# Varying a minibinder against a molybdenum cofactor synthesis domain protein

The target was a molybdenum cofactor synthesis domain protein from Cellulosilyticum, or possibly one domain of it. Its site comprised a strand, neighbouring helices and a loop rich in charged residues.

Target sequence: MGKNKAKKKEKEERKVFTAGIITTSDGLASGKEEDESGHLLDFMLKDRGFEIKYYIVIPDEIDRIQEALVMLCDDLKVDLVLTTGGVGFRKRDITPEATQGVLDKEVPGISEALRSYHLQYNSRTMLSRGVSGIRRNTLIINLPGDVKGVRSSFESIIDTIYEGLEIMATD

Starting 85-residue minibinder: DREYFRRRREAARREHEEQVERFNEALREARREELREAGEDVPDDAEVEYSESTRLIARMFLRDPSEYLEGRLSYLDEQEREAEQ

Co-folded model of the target and the binder:
Amino acid sequence: MGKNKAKKKEKEERKVFTAGIITTSDGLASGKEEDESGHLLDFMLKDRGFEIKYYIVIPDEIDRIQEALVMLCDDLKVDLVLTTGGVGFRKRDITPEATQGVLDKEVPGISEALRSYHLQYNSRTMLSRGVSGIRRNTLIINLPGDVKGVRSSFESIIDTIYEGLEIMATD
Amino acid sequence: DREYFRRRREAARREHEEQVERFNEALREARREELREAGEDVPDDAEVEYSESTRLIARMFLRDPSEYLEGRLSYLDEQEREAEQ
């Protein structure tokens, strides 16, 4: 595990990037189970220096997912949104469609990298449909719903995502 | 154990309160930034009023956290009842 410090922004005060977390799951939204994946994301983002503006667990409903994404991007104006859940191929798995509907620009390489990484360990990754892109000044990334998938996904991309956020902030 | 369930209910309520407080402060800061972009001199701790549209969005957005808390408390109540059988 490499720990990369993106401290090359001379003269600037350290920038605290902000984030939002959306867990999409009918089962977790009922409150009857703990959201281990969302809690893990909250911990890992804080450990990397992010300020979490909002964390929410919502059911697999396209309108609620889009409302949450739009609120985080347009009203709270966070730098990064990570979603967990709803990226499979079952009927209720609609997080990618909700996300696609609010993007200004796709950044497909992120999701391709996640799938490429996970395919080495699990061929069922072929059925994963997560997407990534930009809405206004916010980067949105769909992550798997399971705890192990969330951890490995985050660890594999976070250094590059941080660099991407720094590029976006100077653009 | 009653003490166990009491502590878990308290934790769920505190987590909810923290989430609501974090959300409302994030909205205030977003409003402060909006006013600064319009040229107003807004201190970091200024009290700001939400627009009517923002107030409506906030009510809708906080519905989901409230429903989640209700589910957590209901589930813990049921677990406690089952433990007392």
């Amino acid at each position: 595990m490499g720990k990369n410090k993106a401290k090359k922004k001379e003269k600037e005060e350290r920038k605290v990037f902000t984030a939002g977390i959306i867990t999409t799951s009918d089962g977790l939204a009922s409150g009857k189970e703990e959201d281990e994946s969302g809690h893990l994301l909250d911990f890992m983002l804080k450990d990397r220096g992010f300020e979490i503006k909002y964390y929410i667990v919502i059911p697999d409903e396209i309108d609620r997912i889009q409302e949450a994404l739009v609120m985080l991007c347009d009203d709270l104006k966070v730098d990064l949104v990570l979603t967990t859940g709803g990226v499979g191929f079952r009927k209720r798995d609609i997080t990618p469609e909700a996300t696609q509907g609010v993007l200004d620009k796709e950044v497909p390489g992120i999701s391709e990298a996640l799938r490429s990484y996970h395919l080495q360990y699990n061929s069922r990754t072929m059925l994963s449909r997560g997407v990534s892109g930009i809405r206004r000044n916010t980067l949105i990334i769909n992550l798997p719903g399971d705890v192990k998938g969330v951890r490995s996904s985050f660890e594999s991309i976070i250094d590059t995502i941080y660099e991407g956020l720094e590029i976006m902030a100077t653009d | 154990d009653r003490e166990y369930f009491r502590r878990r209910r308290e934790a769920a309520r505190r987590e909810h309160e923290e989430q609501v407080e974090r959300f409302n402060e994030a909205l205030r800061e977003a409003r402060r930034e909006e006013l600064r972009e319009a040229g107003e001199d807004v201190p970091d701790d200024a009290e700001v009023e939400y627009s009517e549209s923002t107030r409506l969005i906030a009510r809708m957005f906080l519905r989901d956290p409230s429903e989640y808390l209700e589910g957590r408390l209901s589930y813990l109540d049921e677990q406690e009842r089952e433990a007392e059988q």

All structures and effects on binding described here came from computation, not experiment.

Two binder helices lay across the site. Each step introduced one or more mutations into the template, meaning the best design so far, and was judged against it.

## Both helices and their flanks

The first step, E15T+L27W, replaced Glu15, which hydrogen-bonded to target His39, and Leu27, which rested against target Leu76. The variant was predicted to engage the target less tightly than the template. It could not be placed reliably, so neither mutation could be singled out.

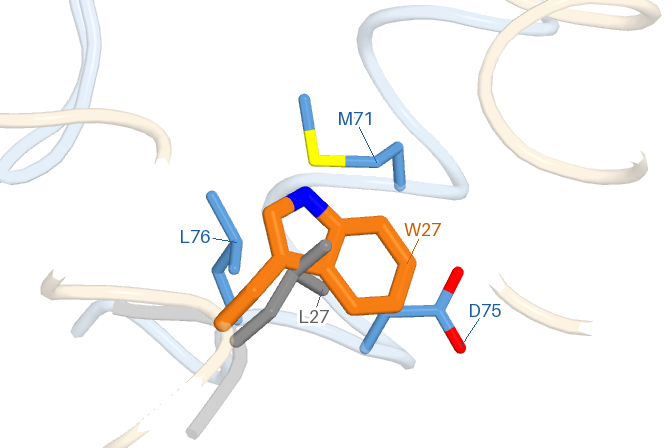
L27W near target Met71, Asp75 and Leu76, with the old side chain gray, the new one orange and target residues blue. These views use one predicted model apiece and draw its polar contacts as dashes; the text goes by what most predictions agree on, which may be fewer bonds.

R63I removed a positive charge lying close to target Arg64. Predicted binding worsened. Relieving a like-charge pairing might have been expected to help, and no dependable structure emerged to explain the loss.

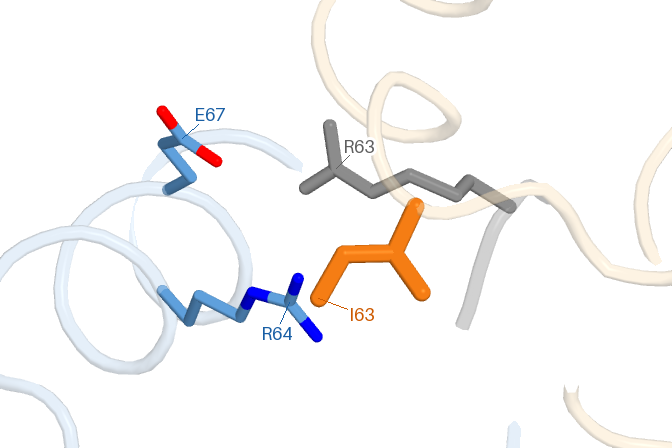
R63I laid onto the template's pose, beside target Arg64 and Glu67.

E15N+R72A changed Glu15, the partner of target His39, and Arg72, which hydrogen-bonded to the backbone of target Gly31 and formed a salt bridge with target Glu34. Against the template, its computed binding was judged far worse. The pose was uncertain, but alanine could supply neither of those arginine bonds, which may have contributed.

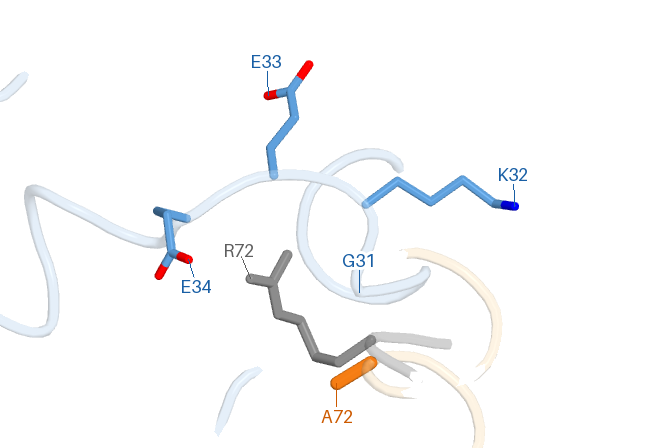
R72A laid onto the template's pose, by target Gly31 through Glu34.

Y68V+R72S altered the same arginine along with Tyr68, which lay against target Ala29, Gly31 and Val57. The pair greatly weakened predicted binding. The new contacts could not be trusted, though two short side chains plausibly failed to reach the target loop and its surroundings.

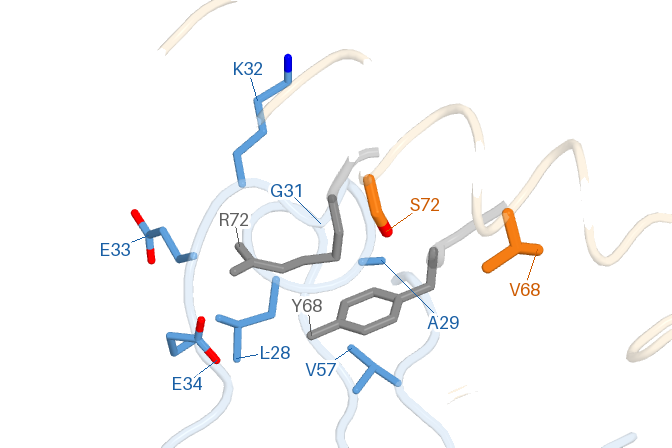
Y68V+R72S laid onto the template's pose, near target Ala29, Gly31, Glu34 and Val57.

Next came E29W, at a glutamate that only grazed target Lys53. The result was a looser binder than the template in the prediction. Lost charge attraction was one possible cause, but the placement was too uncertain to tell.

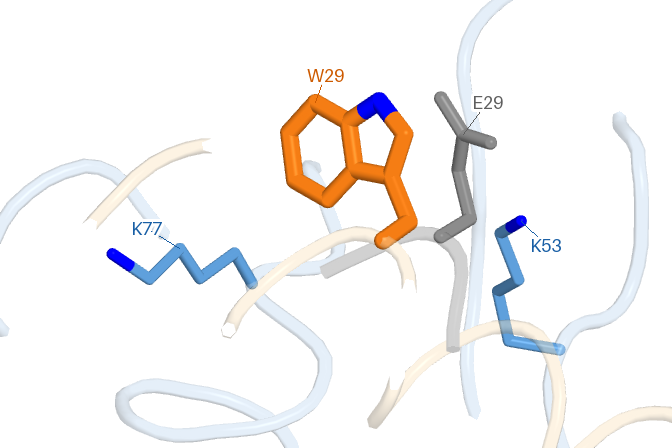
E29W beside target Lys53 and Lys77.

R31K exchanged an arginine that had no lasting contact with the target. Benchmarked against the template, it ranked lower for predicted binding. The contacts offered no explanation, and the starting design remained the template.

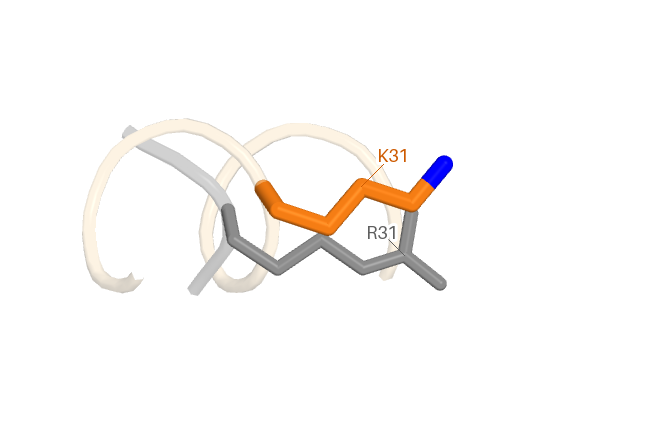
R31K, with no target residue close enough to be drawn.

## Along the second helix

M60N+G71A replaced Met60, which brushed target Glu67, and Gly71, which skimmed target Ser30 and Gly31. This binder was predicted to engage the target more tightly and became the template. Ala71 settled against target Ser30, Asn60 made no persistent contact, and binder Tyr75 took over from Tyr68 against target Gly31. Alanine may have added packing and steadied the helix, although neither mutation was tested alone.

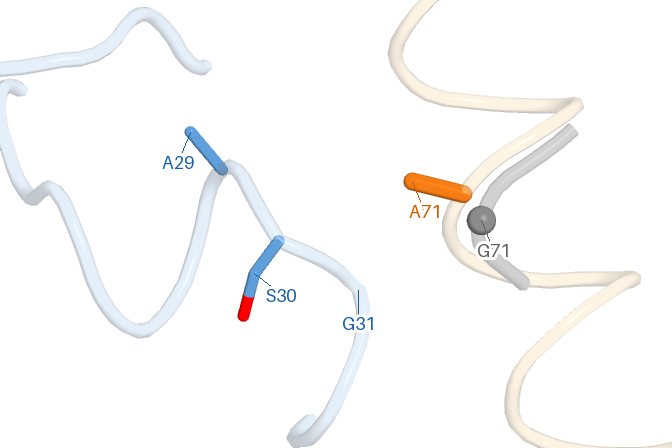
G71A near target Ala29, Ser30 and Gly31.

P65A removed a proline that sat against target Ile56. Modelled binding improved greatly, and the mutation was kept. Ala65 hardly reached that isoleucine, and binder Phe61 and Arg72 also gave up contacts, so added contact could not explain the gain. Proline lacks a backbone amide hydrogen and can distort helices, so alanine probably suited the backbone better.

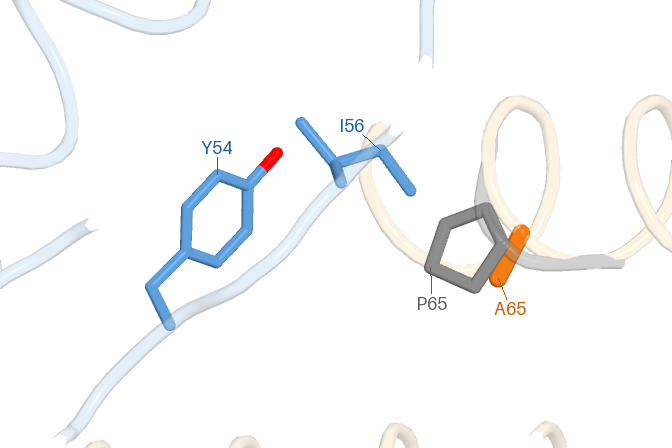
P65A beside target Tyr54 and Ile56.

E15D+N60Y shortened Glu15, still bonded to target His39, and enlarged Asn60, at the fringe of target Glu67. Its computed binding was judged about equivalent, and the template stayed. Asp15 lost the hydrogen bond, Tyr60 remained marginal, and binder Arg72 regained its bond to the backbone of target Gly31. Small effects may have cancelled.

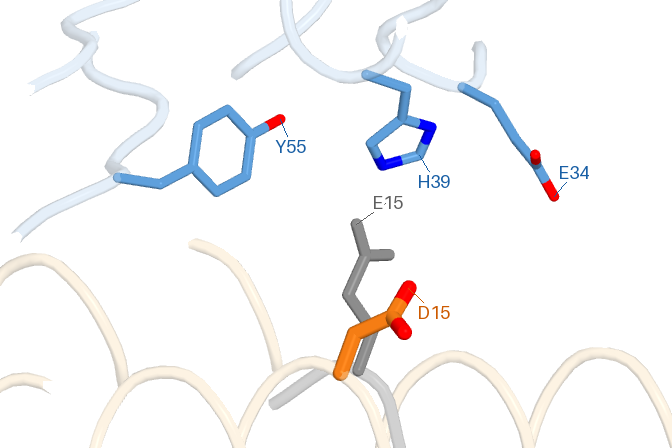
E15D near target Glu34, His39 and Tyr55.

## Facing the target's helices and strand

E67Y replaced the binder glutamate that formed a salt bridge with target Arg64. It sharply weakened predicted binding. Tyr67 only brushed target Ala29, and contacts gained elsewhere did not compensate. The likely cost was the loss of a negative partner for the arginine.

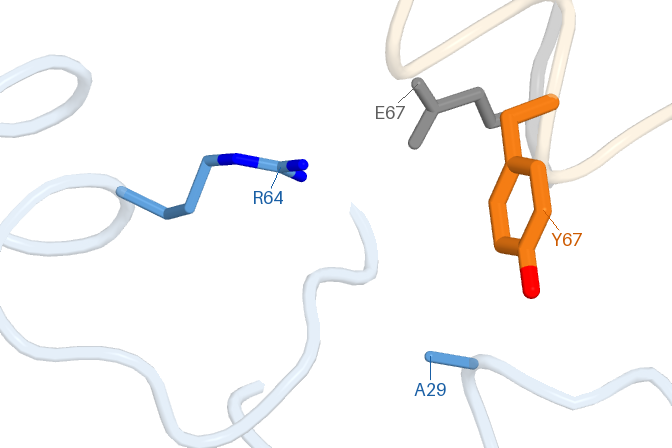
E67Y with target Ala29 and Arg64.

The next mutation, I57A, trimmed an isoleucine touching target Met71 and Asp75. The resulting binder was predicted to be tighter and became the template. Ala57 kept only the methionine contact, while binder Leu27 reached target Asp75 and binder Glu29 paired with target Lys53. Less bulk beside the aspartate may have let the helices settle more comfortably.

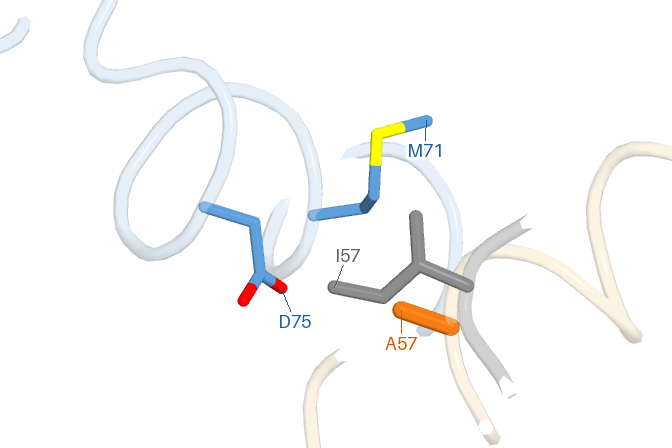
I57A beside target Met71 and Asp75.

E67D+Y68M changed the glutamate paired with target Arg64 and the tyrosine resting on target Ala29 and Val57. Compared with the template, it ranked far lower for predicted binding. Asp67 preserved the salt bridge, whereas Met68 retained only the valine contact. That pointed toward the missing aromatic ring, without excluding a cost from the shorter acid.

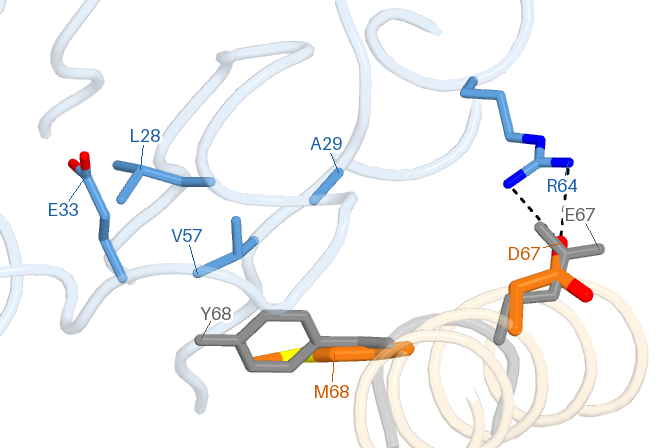
E67D+Y68M near target Ala29, Val57 and Arg64.

Q19N+R55E altered Gln19, which lay against target Tyr55, and Arg55, which had no stable target contact. The variant was predicted to engage the target more tightly, and both mutations were carried forward. Asn19 kept the packing and hydrogen-bonded to that tyrosine's backbone, as Gln19 had in the starting design. The shorter amide may have fitted the strand better, though binder Glu55 could have helped through overall charge despite finding no partner.

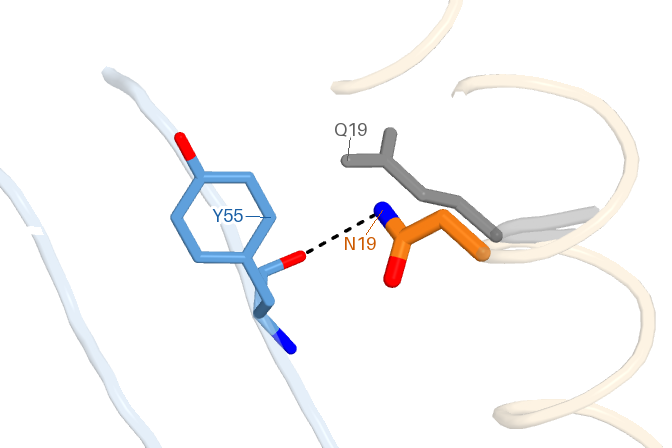
Q19N beside target Tyr55.

## The rim of the interface

L27F+Y75L changed Leu27, against target Met71 and Leu76, and Tyr75, against target Gly31 and Lys32. Predicted binding worsened greatly. Both new residues kept those partners, and Phe27 also reached target Asp75, while binder Thr54 lost its packing there. Crowding by the phenylalanine, poorer loop coverage by the leucine, or both could have been responsible.

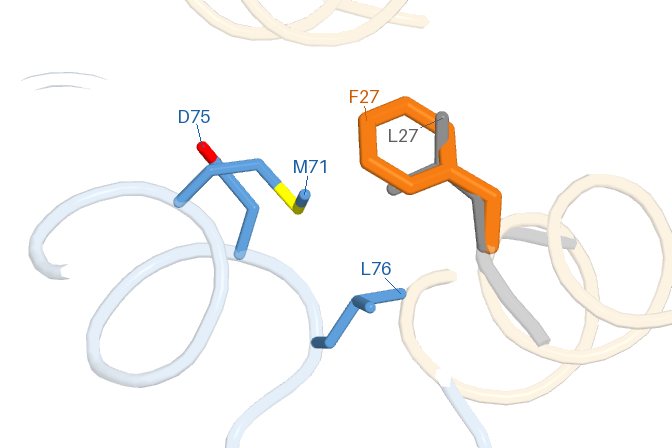
L27F near target Met71, Asp75 and Leu76.

E33Y replaced a binder glutamate with no regular target partner. Its computed binding was judged about equivalent, so it was not adopted. Tyr33 likewise found no lasting contact, suggesting that the position lay outside the working interface.

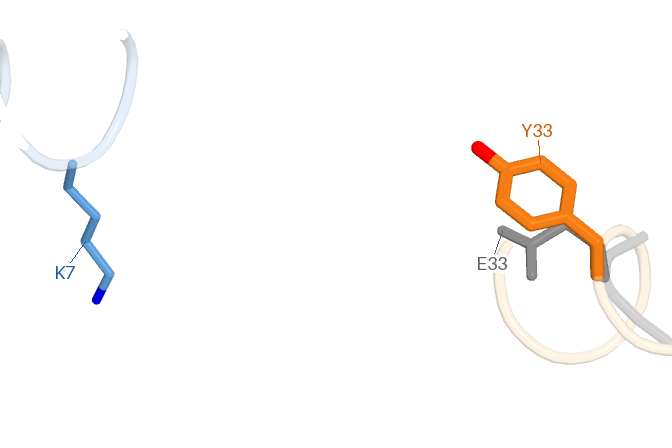
E33Y with target Lys7.

E37W+N60Y put aromatic rings at Glu37, which had no steady contact, and Asn60, which grazed target Glu67. The pair left predicted binding essentially unchanged, and the template stood. Trp37 stayed unengaged while Tyr60 leaned on that glutamate, a contact apparently worth little.

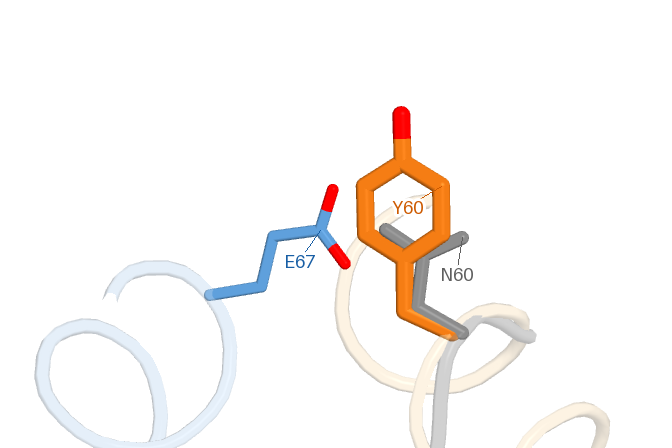
N60Y beside target Glu67.

L27F was then evaluated alone, at the leucine touching target Met71 and Leu76. The result was a looser binder in the prediction. Phe27 again reached target Asp75 as binder Thr54 lost its packing there, consistent with crowding. The loss was smaller than with L27F+Y75L, implying that removing binder Tyr75 had carried its own cost.

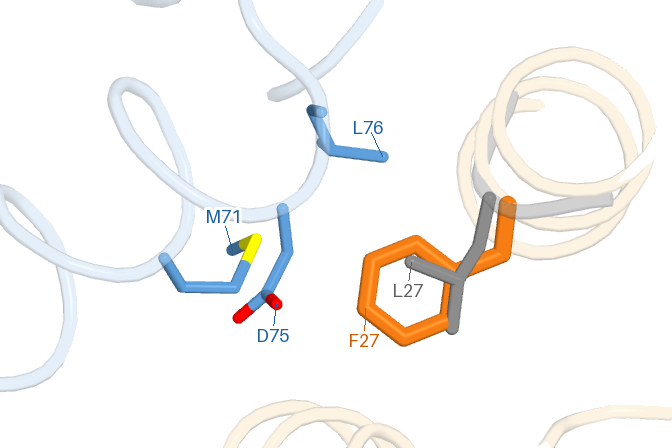
L27F with target Met71, Asp75 and Leu76.

R72K replaced the arginine that formed a salt bridge with target Glu34. Benchmarked against the template, it ranked about equally for predicted binding and was not kept. Lys72 rested on target Gly31 without the bridge, suggesting that a long, positive side chain could suit this loop in more than one way.

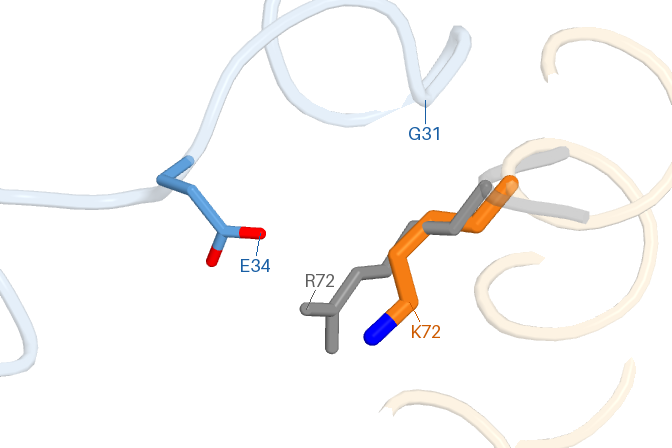
R72K near target Gly31 and Glu34.

## The whole interface

The best design carried Q19N+R55E+I57A+M60N+P65A+G71A. It ranked far above the start for predicted binding, and its interface was modelled with confidence.

Final sequence: DREYFRRRREAARREHEENVERFNEALREARREELREAGEDVPDDAEVEYSESTELAARNFLRDASEYLEARLSYLDEQEREAEQ

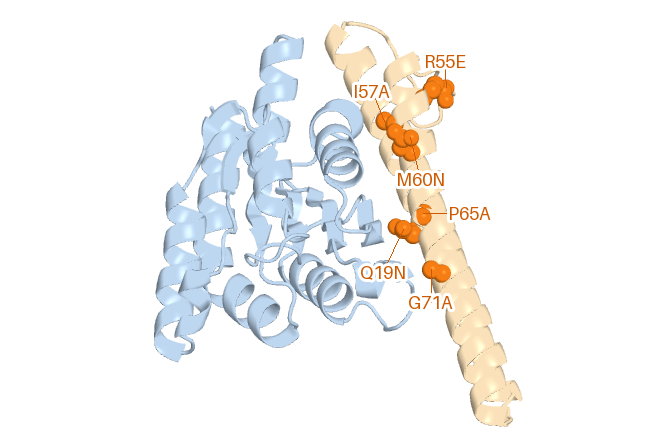
The final complex, with the target pale blue, the binder pale orange and side chains that differ from the start as orange spheres.

The predictions favored a binder with a hydrophobic centre of restrained bulk. Binder Phe23 and Phe61, never varied, together covered target Tyr54, Ile56, Met71 and Leu76. Beside them, leucine was preferred to phenylalanine at binder position 27, and alanine to isoleucine at 57. Alanine in place of proline at 65 gave the largest gain. Asn19, bonded to the target strand, and Ala71, against target Ser30, also belonged to favored variants, though each arrived with a second mutation.

Around that centre, the predictions favored an acid at binder position 67 facing target Arg64, tyrosines at 68 and 75, and arginine or lysine at 72 beside the target loop. Much of the evidence for those last three positions came from paired mutations. They argued against stripping those side chains down, replacing binder Arg63 with isoleucine merely because a like charge lay nearby, or adding aromatic bulk at the rim, which was at best neutral.